# Design review: a minibinder against a bacterial DUF559 domain protein

Target sequence: MVGELGFIPEYRFDEKRRWRFDFANPELRIAIEIEGGVWTHGRHTRAIGYRNDIEKYNSATIAGWRVLRFLPEELSTTRPLMMINQLIQQL

Starting binder, 91 residues: SKLIMKKLKEIAKKVKGKNFKELAAIWEELVEKYGAQVPEDEFDELFKGMLFIFPNELAANQLRKKKEFKARRAAGGITKEDEAAEEAADQ

Computed backbone of the complex, before any changes:
């Protein structure tokens, strides 16, 4: 029996490197990242390590993840939902 | 917060069973309702919950449609053209 799997916030996909996705569905291998963090906009801004991000996303691709990345301001439109739907429909 | 969790429970009920076009309309409604009048912390918490709820419903709808079309196709009731037409309507 497959359990009820959905999108999980702050999902850690690499145990050794402690990399996480803002949201991920591990059964579908789809991840959603908000650059600059909607929940941290204006309060918890951190410089993102450019080199670490390259490694993180290359590793995610090699492991079969499909990662969508959005800017916080895009959340005031339906564009993120449209792109997520397009990706889910390919499955 | 308890107030945001109450709103998210209501949103989860409202989105259940909705197709992409309906979900996009609900997303726009929520952005309009909350985008300019909600404290920064409440906005972040609300949108974090929406990024959990909406993609889960999109994935559930797609999975249900695929199960329904597989069952109908095995029974000889629909064609791939019918399946493609319904998928296009969700875009």
């Amino acid at each position: 029996m497959v359990g009820e799997l959905g999108f999980i916030p702050e999902y850690r996909f690499d145990e050794k490197r402690r990399w996480r996705f803002d949201f991920a569905n591990p059964e579908l291998r789809i991840a959603i990242e908000i650059e600059g963090g909607v929940w941290t906009h204006g309060r918890h801004t951190r410089a993102i390590g450019y080199r670490n991000d390259i490694e993180k996303y290359n590793s995610a691709t090699i492991a079969g993840w499909r990662v969508l990345r959005f800017l916080p301001e895009e959340l005031s439109t339906t564009r993120p939902l449209m792109m997520i739907n397009q990706l889910i429909q390919q499955l | 917060s308890k107030l945001i969790m109450k709103k998210l429970k209501e949103i989860a009920k409202k989105v259940k069973g909705k197709n992409f076009k309906e979900l996009a309309a609900i997303w726009e409604e929520l952005v309009e309702k909350y985008g300019a009048q909600v404290p920064e912390d409440e906005f972040d918490e609300l949108f974090k919950g929406m990024l959990f709820i909406f993609p889960n419903e999109l994935a559930a709808n797609q999975l249900r449609k695929k199960k329904e079309f597989k069952a109908r196709r095995a029974a000889g009731g629909i064609t791939k053209e019918d399946e493609a037409a319904e998928e296009a309507a969700d875009q």

The site combines a helical stretch of the target, from Pro72 to Gln89, with strand residues Phe23, Ile32 and Ile34 and a loop carrying Phe7. Binder helix 2 meets the helical stretch through residues including Phe20 and Trp27, while helix 3 runs across the strands and loop to the target's last residue, Leu91.

All structures and binding outcomes here are predictions from modeled complexes, not measurements. Mutations are always in the binder, and each variant is made from and compared with the reference, the best design so far, beginning with the starting binder.

## Phe20 and the middle of helix 3

Predicted affinity for the target is reduced after Phe20→Lys/Glu40→Ser. The binder's Phe20 rests against target Leu81, Met82 and Asn85, whereas lysine keeps only Asn85. Position 40 makes no lasting contact in either form, so the likelier cause is the loss of a ring covering nonpolar surface.

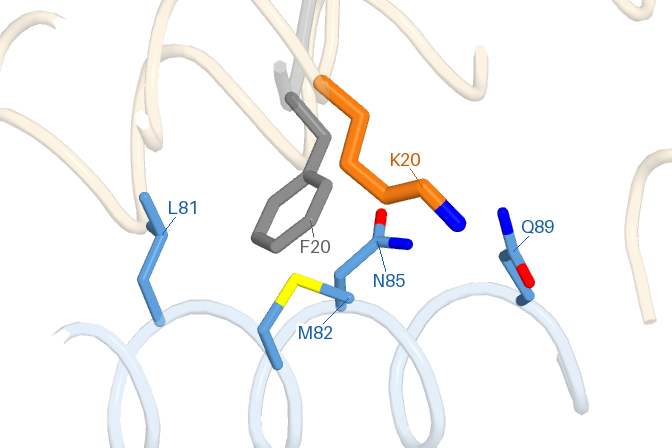
Phe20→Lys near target Leu81, Met82, Asn85 and Gln89, with the old side chain gray, the new one orange and target residues blue. Each close-up shows one of several predicted models, with close polar atoms joined by dashes; the text goes by what most predictions agree on, which may be fewer bonds.

Lys48→Asp/Leu51→Ile greatly weakens predicted binding. In the reference, Lys48 lies along target Phe23 and Trp39, and Leu51 sits among target Phe23, Ile34 and Leu75. The variant has no reliable placement, so its contacts cannot be read. Aspartate lacks lysine's long aliphatic stem, and isoleucine branches closer to the backbone than leucine; either could spoil the fit.

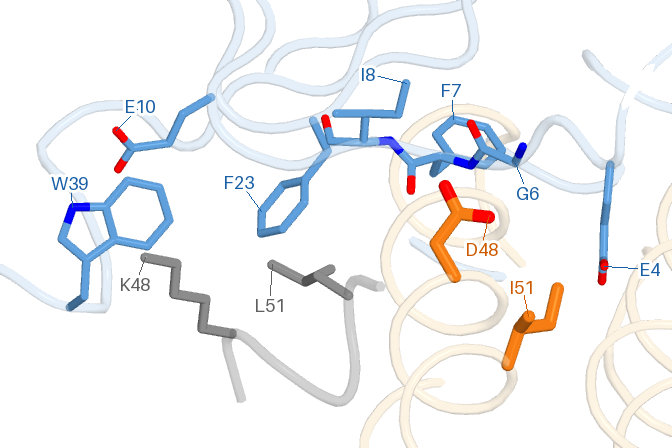
Lys48→Asp/Leu51→Ile overlaid on the reference pose, near target Phe7, Phe23 and Trp39.

Set against the reference, Leu51→Glu/Leu58→Thr is predicted to bind far worse. The model cannot settle on a bound arrangement. A carboxylate at 51 would be costly to bury among hydrophobic target residues, and threonine may be too short to replace Leu58 against target Asn85.

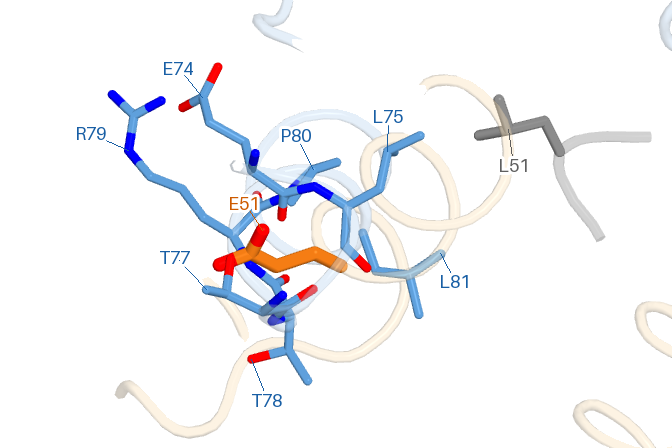
Leu51→Glu overlaid on the reference pose, near target Leu75, Thr78 and Leu81.

After Val31→Asp/Leu58→Arg, computed affinity drops sharply. Val31 originally touches target Ser76 and Leu58 touches target Asn85, but the variant's position is uncertain. Both mutations put charge where a nonpolar side chain lay, which suggests that a polar neighbor on the target does not necessarily invite a charged partner.

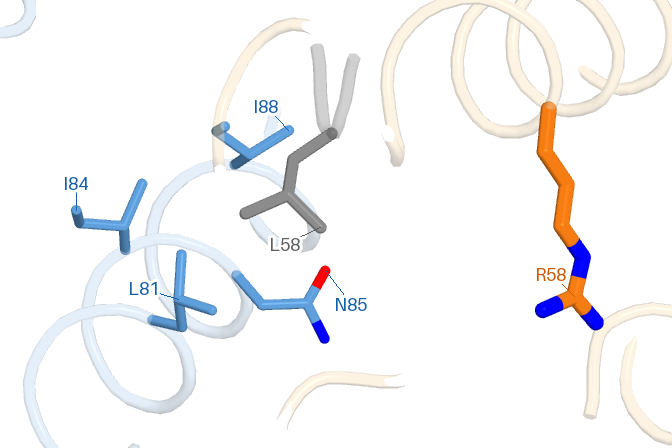
Leu58→Arg overlaid on the reference pose, beside target Leu81, Ile84, Asn85 and Ile88.

## Helix 2 and the target's Leu75–Leu81 stretch

Trp27→Pro/Glu87→Leu is expected to weaken binding severely. Trp27 hydrogen-bonds to the backbone of target Leu75 and Thr77 and leans on target Leu75 and Leu81, while Glu87 has no persistent partner. No dependable complex emerges. Proline removes the indole and may also distort helix 2, making it the stronger suspect.

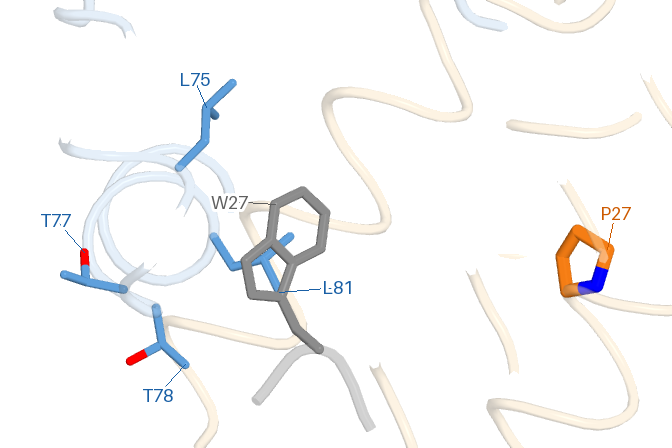
Trp27→Pro overlaid on the reference pose, facing target Leu75, Thr77, Thr78 and Leu81.

The Leu23→Ser/Asp90→Glu variant is about level with the reference in predicted binding. Leucine and serine at 23 both only graze target Leu81, and Glu90 gives up a faint contact with target Gln89. Trp27 also slips off target Leu81, at no evident cost. Both mutated positions appear peripheral, and neither mutation is kept.

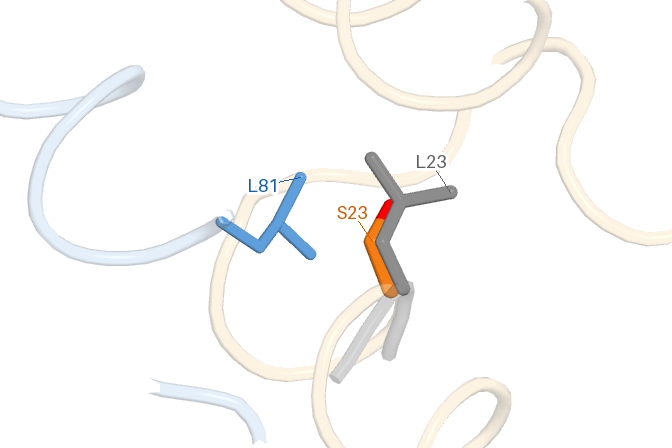
Leu23→Ser beside target Leu81.

## Helix 3 along the strands and the Phe7 loop

Modeled affinity after Leu51→Asn/Phe54→Met is much reduced. The variant cannot be placed with confidence. Asparagine is close to leucine in size but would bring a polar amide to target Phe23, Ile34 and Leu75, while methionine replaces the ring that covers target Leu81. The two effects cannot be separated.

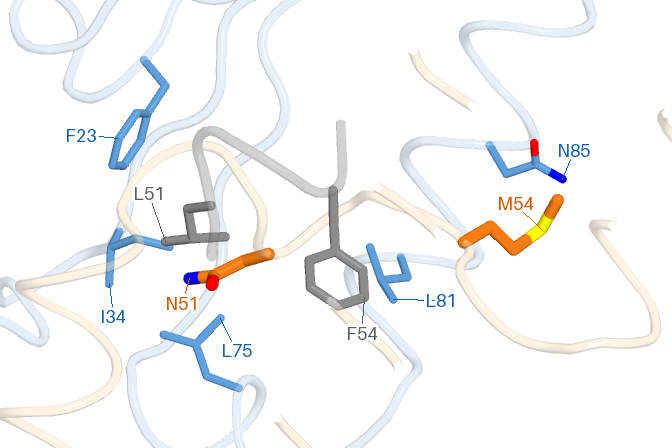
Leu51→Asn/Phe54→Met overlaid on the reference pose, with target Phe23, Ile34, Leu75 and Leu81.

Asp44→Ile/Leu51→Arg weakens predicted binding by a wide margin. Asp44 has no regular contact to lose, whereas arginine puts a long, charged side chain in Leu51's hydrophobic setting. The pose is again unresolved. Ile, Glu, Asn and Arg at 51 all accompany large losses, pointing to both shape and hydrophobicity, although none is tested alone.

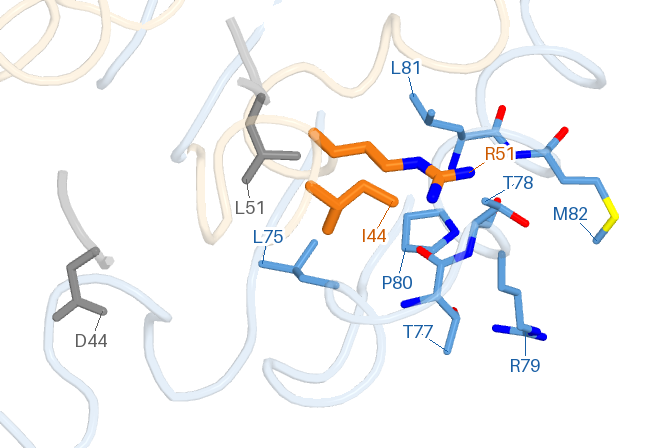
Asp44→Ile/Leu51→Arg overlaid on the reference pose, near target Leu75, Thr78, Arg79 and Leu81.

Compared with the reference, Asp41→Gln/Leu58→Arg is far inferior in computed binding. It yields no trustworthy pose. Asp41 makes no sustained contact, so suspicion falls on Arg58, now seen with two different companion mutations. Its bulk and charge may not fit against target Asn85, which has hydrophobic neighbors.

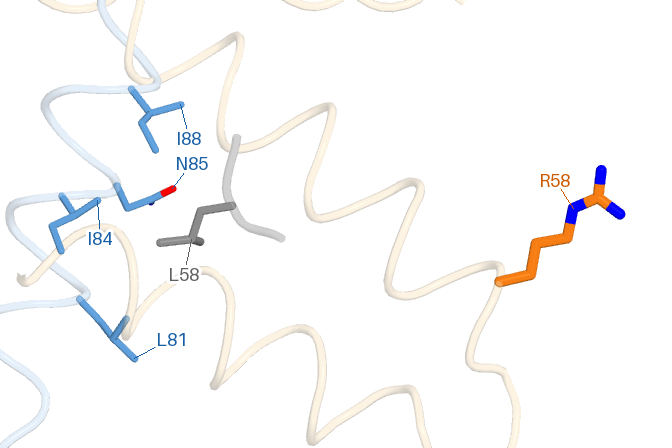
Leu58→Arg overlaid on the reference pose, near target Leu81, Ile84, Asn85 and Ile88.

Predicted affinity is essentially unchanged after Phe43→Thr/Asn56→Ser. Serine loses Asn56's snug fit against target Gly6 and Phe7 but preserves the hydrogen bond to the Phe7 backbone, which may be what matters here. Neither residue at 43 steadily engages the target, and Trp27 again loses target Leu81. The reference stays.

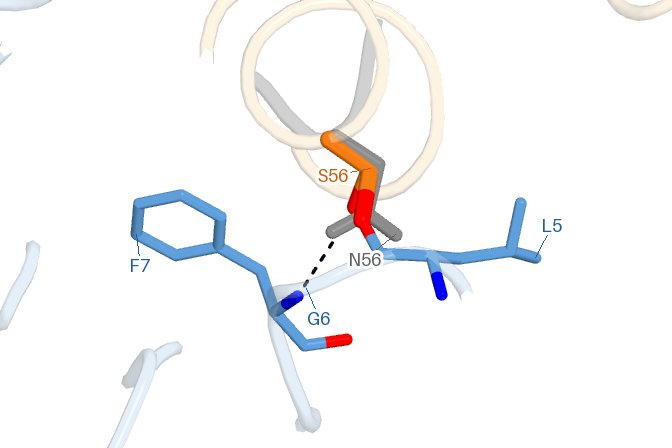
Asn56→Ser beside target Leu5, Gly6 and Phe7.

## Aromatic contacts with the target's helical stretch

Trp27→Tyr/Phe47→Tyr strongly weakens modeled binding. Both original rings touch target Leu75, and the variant's contacts are too uncertain to interpret. Tyrosine at 27 is smaller than tryptophan and carries its hydrogen-bond donor elsewhere, so it may be unable to both cover the leucines and reach the target backbone. The new hydroxyl at 47 could also contribute.

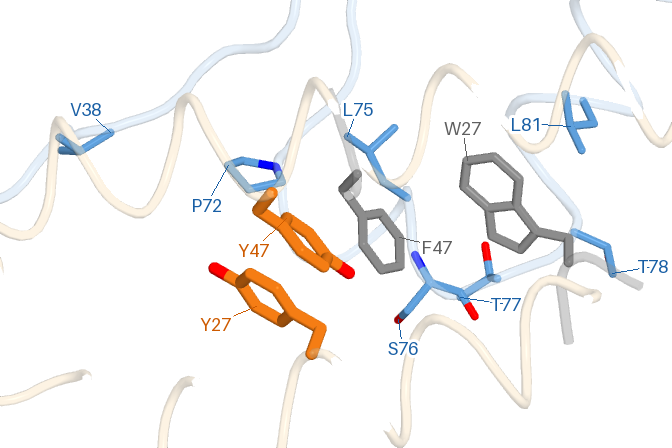
Trp27→Tyr/Phe47→Tyr with target Pro72, Leu75, Ser76, Thr77 and Leu81.

Against the reference, Phe20→Gly/Asp90→Gly is predicted to be a much poorer binder. No convincing bound position is found. Asp90 only brushes target Gln89, but glycine at 20 removes the entire side chain covering target Leu81, Met82 and Asn85 and may loosen the helix. That would fit a larger loss than with lysine, which retains some contact.

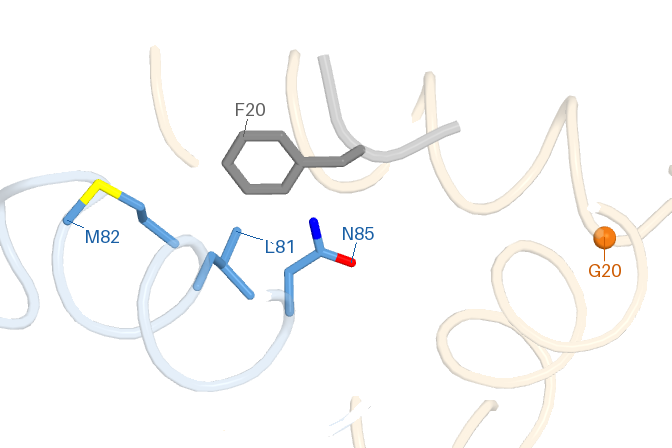
Phe20→Gly overlaid on the reference pose, opposite target Leu81, Met82 and Asn85.

Following Trp27→Tyr/Leu58→His, expected affinity is greatly reduced. The placement is unreliable here too. Tyrosine again displaces the indole that bonds to the target backbone, and histidine brings a rigid, polar ring to target Asn85. Both positions have already figured in large losses, so either could be responsible.

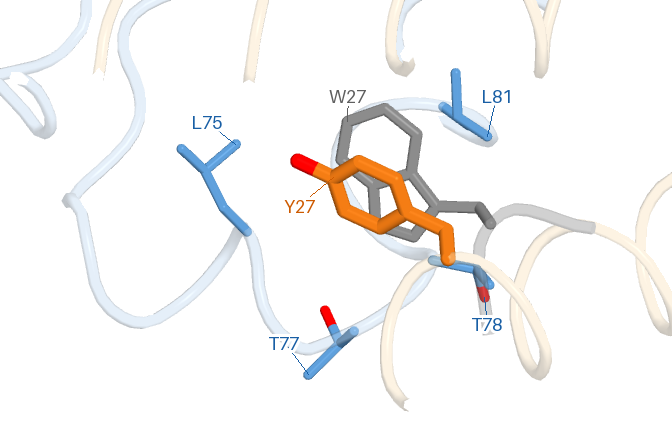
Trp27→Tyr overlaid on the reference pose, near target Leu75, Thr77, Thr78 and Leu81.

## Around target Thr78 and Gln89

Ala24→Leu/Asp44→Leu strengthens predicted binding. Alanine at 24 reaches only target Thr78, while leucine extends to Leu81 as well, and Leu44 finds target Pro72 where aspartate had no stable partner. The binder's Val31, Phe47 and Lys48 gain target Thr77, Ser76 and Ile34 respectively, although Trp27 loses its hydrogen bond to target Leu75.

Wider nonpolar coverage plausibly explains the gain, but neither leucine can be credited alone. Both are carried forward in the new reference.

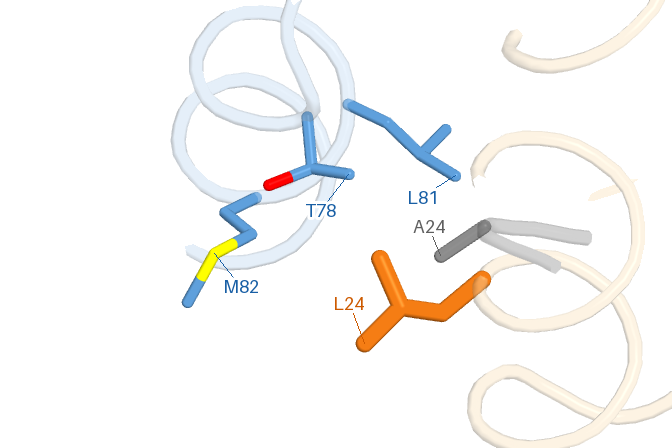
Ala24→Leu against target Thr78, Leu81 and Met82.

The Gln62→Trp/Glu87→Ala variant falls far below this reference in predicted binding. Gln62 lies against target Ile88 and Gln89 and hydrogen-bonds to the latter, whereas Glu87 only skims target Gln89. The variant's pose is in doubt. A bulky indole may crowd this spot and fail to reproduce the amide's bond.

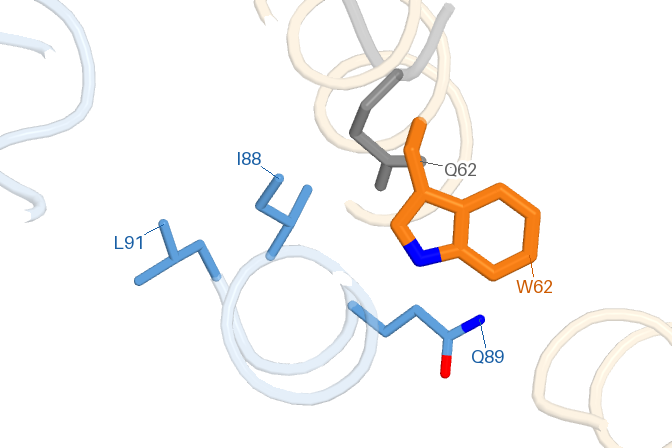
Gln62→Trp near target Ile88, Gln89 and Leu91.

## From target Thr78 to the Phe7 patch

Computed affinity is greatly improved after Glu28→Ser/Pro55→Ile. Pro55 contacts target Phe7, Ile32 and Ile84; isoleucine keeps Phe7 and Ile84 and exchanges Ile32 for Phe23. Serine at 28 largely withdraws from target Thr78. Trp27 regains its hydrogen bond and close contact with target Leu75, and Lys48 forms a salt bridge with target Asp22. Meanwhile, the binder's Phe20, Val31 and Leu44 lose target Leu81, Thr77 and Pro72 respectively.

Replacing proline restores a backbone NH and may let helix 3 seat better on this hydrophobic patch, though the smaller residue at 28 may also help. Both mutations join the reference.

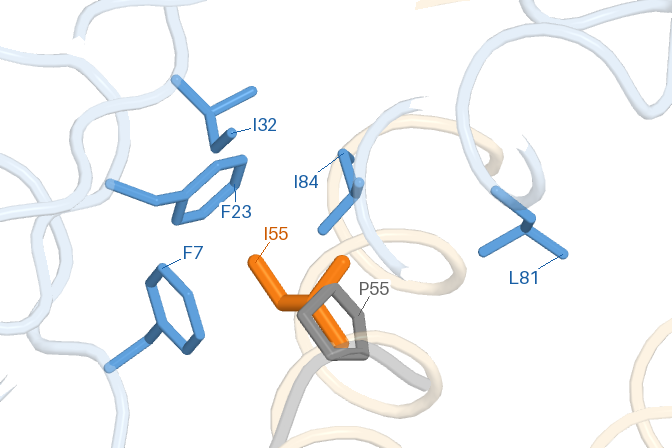
Pro55→Ile among target Phe7, Phe23, Ile32, Leu81 and Ile84.

Ala59→Leu/Leu63→Phe leaves predicted binding about the same. Leu59 makes firm contact with target Gly6, Phe7, Leu28 and Ile88, where alanine's contacts were marginal. Phe63 adds target Gly3 to the existing Glu4 contact. The contacts do not explain why this extra coverage brings no gain, and the pair is not kept.

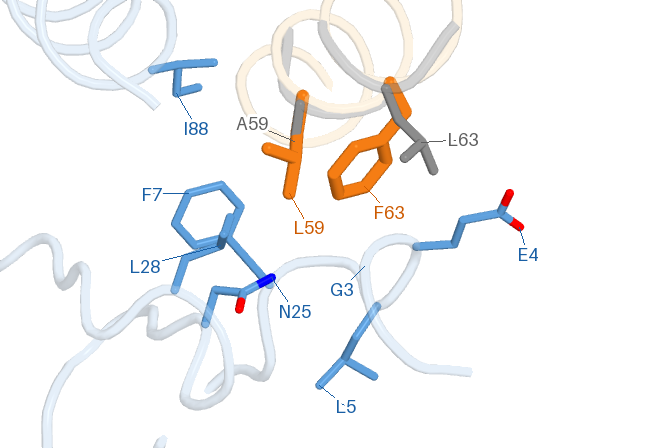
Ala59→Leu/Leu63→Phe with target Gly3, Glu4, Phe7, Leu28 and Ile88.

Set beside the reference, Phe47→Lys/Ile55→Met is indistinguishable in modeled binding. Lys47 still touches target Leu75, presumably through its aliphatic stem, and adds a hydrogen bond to target Ser76. Met55 retains isoleucine's partners and also reaches target Ile32, and Leu44 returns to target Pro72. These gains may be offset by losing the salt bridges from Lys48 to target Asp22 and from Lys67 to target Glu4. The reference is retained.

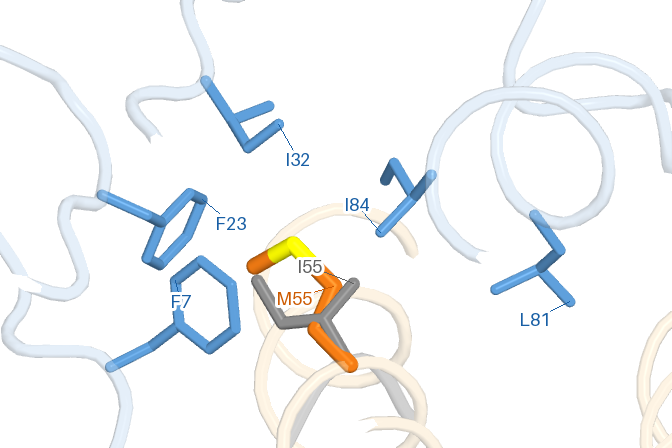
Ile55→Met among target Phe7, Phe23, Ile32, Leu81 and Ile84.

## What the target asks of a binder

The best design carries Ala24→Leu/Glu28→Ser/Asp44→Leu/Pro55→Ile. Its interface is modeled with confidence, and it is predicted to bind far better than the starting binder.

Best design: SKLIMKKLKEIAKKVKGKNFKELLAIWSELVEKYGAQVPEDEFLELFKGMLFIFINELAANQLRKKKEFKARRAAGGITKEDEAAEEAADQ

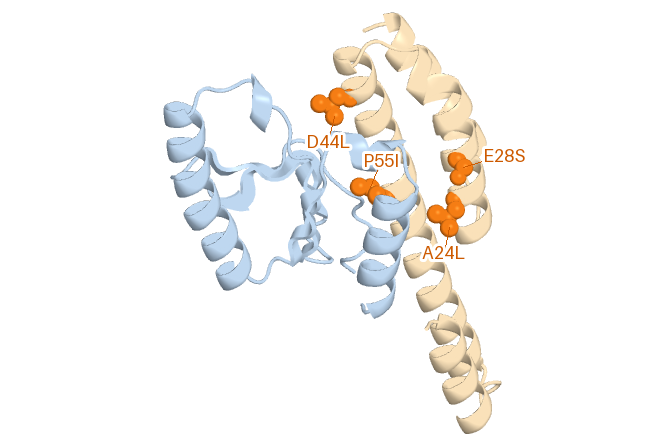
The whole final complex, with the target pale blue, the binder pale orange and side chains that differ from the start as orange spheres.

The predictions favor broad nonpolar coverage secured by hydrogen bonds to the target backbone, though every positional preference is inferred from paired mutations. On binder helix 2, they favor Phe20 and Leu24 over the target's Thr78–Asn85 surface, and Trp27 bonding to target Leu75 and Thr77.

On helix 3, they favor isoleucine or methionine at 55 against target Phe7, Phe23 and Ile84, flanked by the binder's Phe52 and Phe54. Position 56 suits a small polar residue that bonds to the target Phe7 backbone, 58 a leucine against target Asn85, and 62 a glutamine facing target Gln89. Leu51 is worth keeping, although it is no longer a steady contact in the best design. Lys48 and Lys67 complement target Asp22 and Glu4, but those salt bridges may be dispensable.

The predictions argue against charged or polar residues at binder positions 51 and 58, giving up the rings at 20 and 27, a bulky aromatic at 62, and probably proline at 55. Extra hydrophobic bulk at 59 and 63 adds contact without improving predicted binding.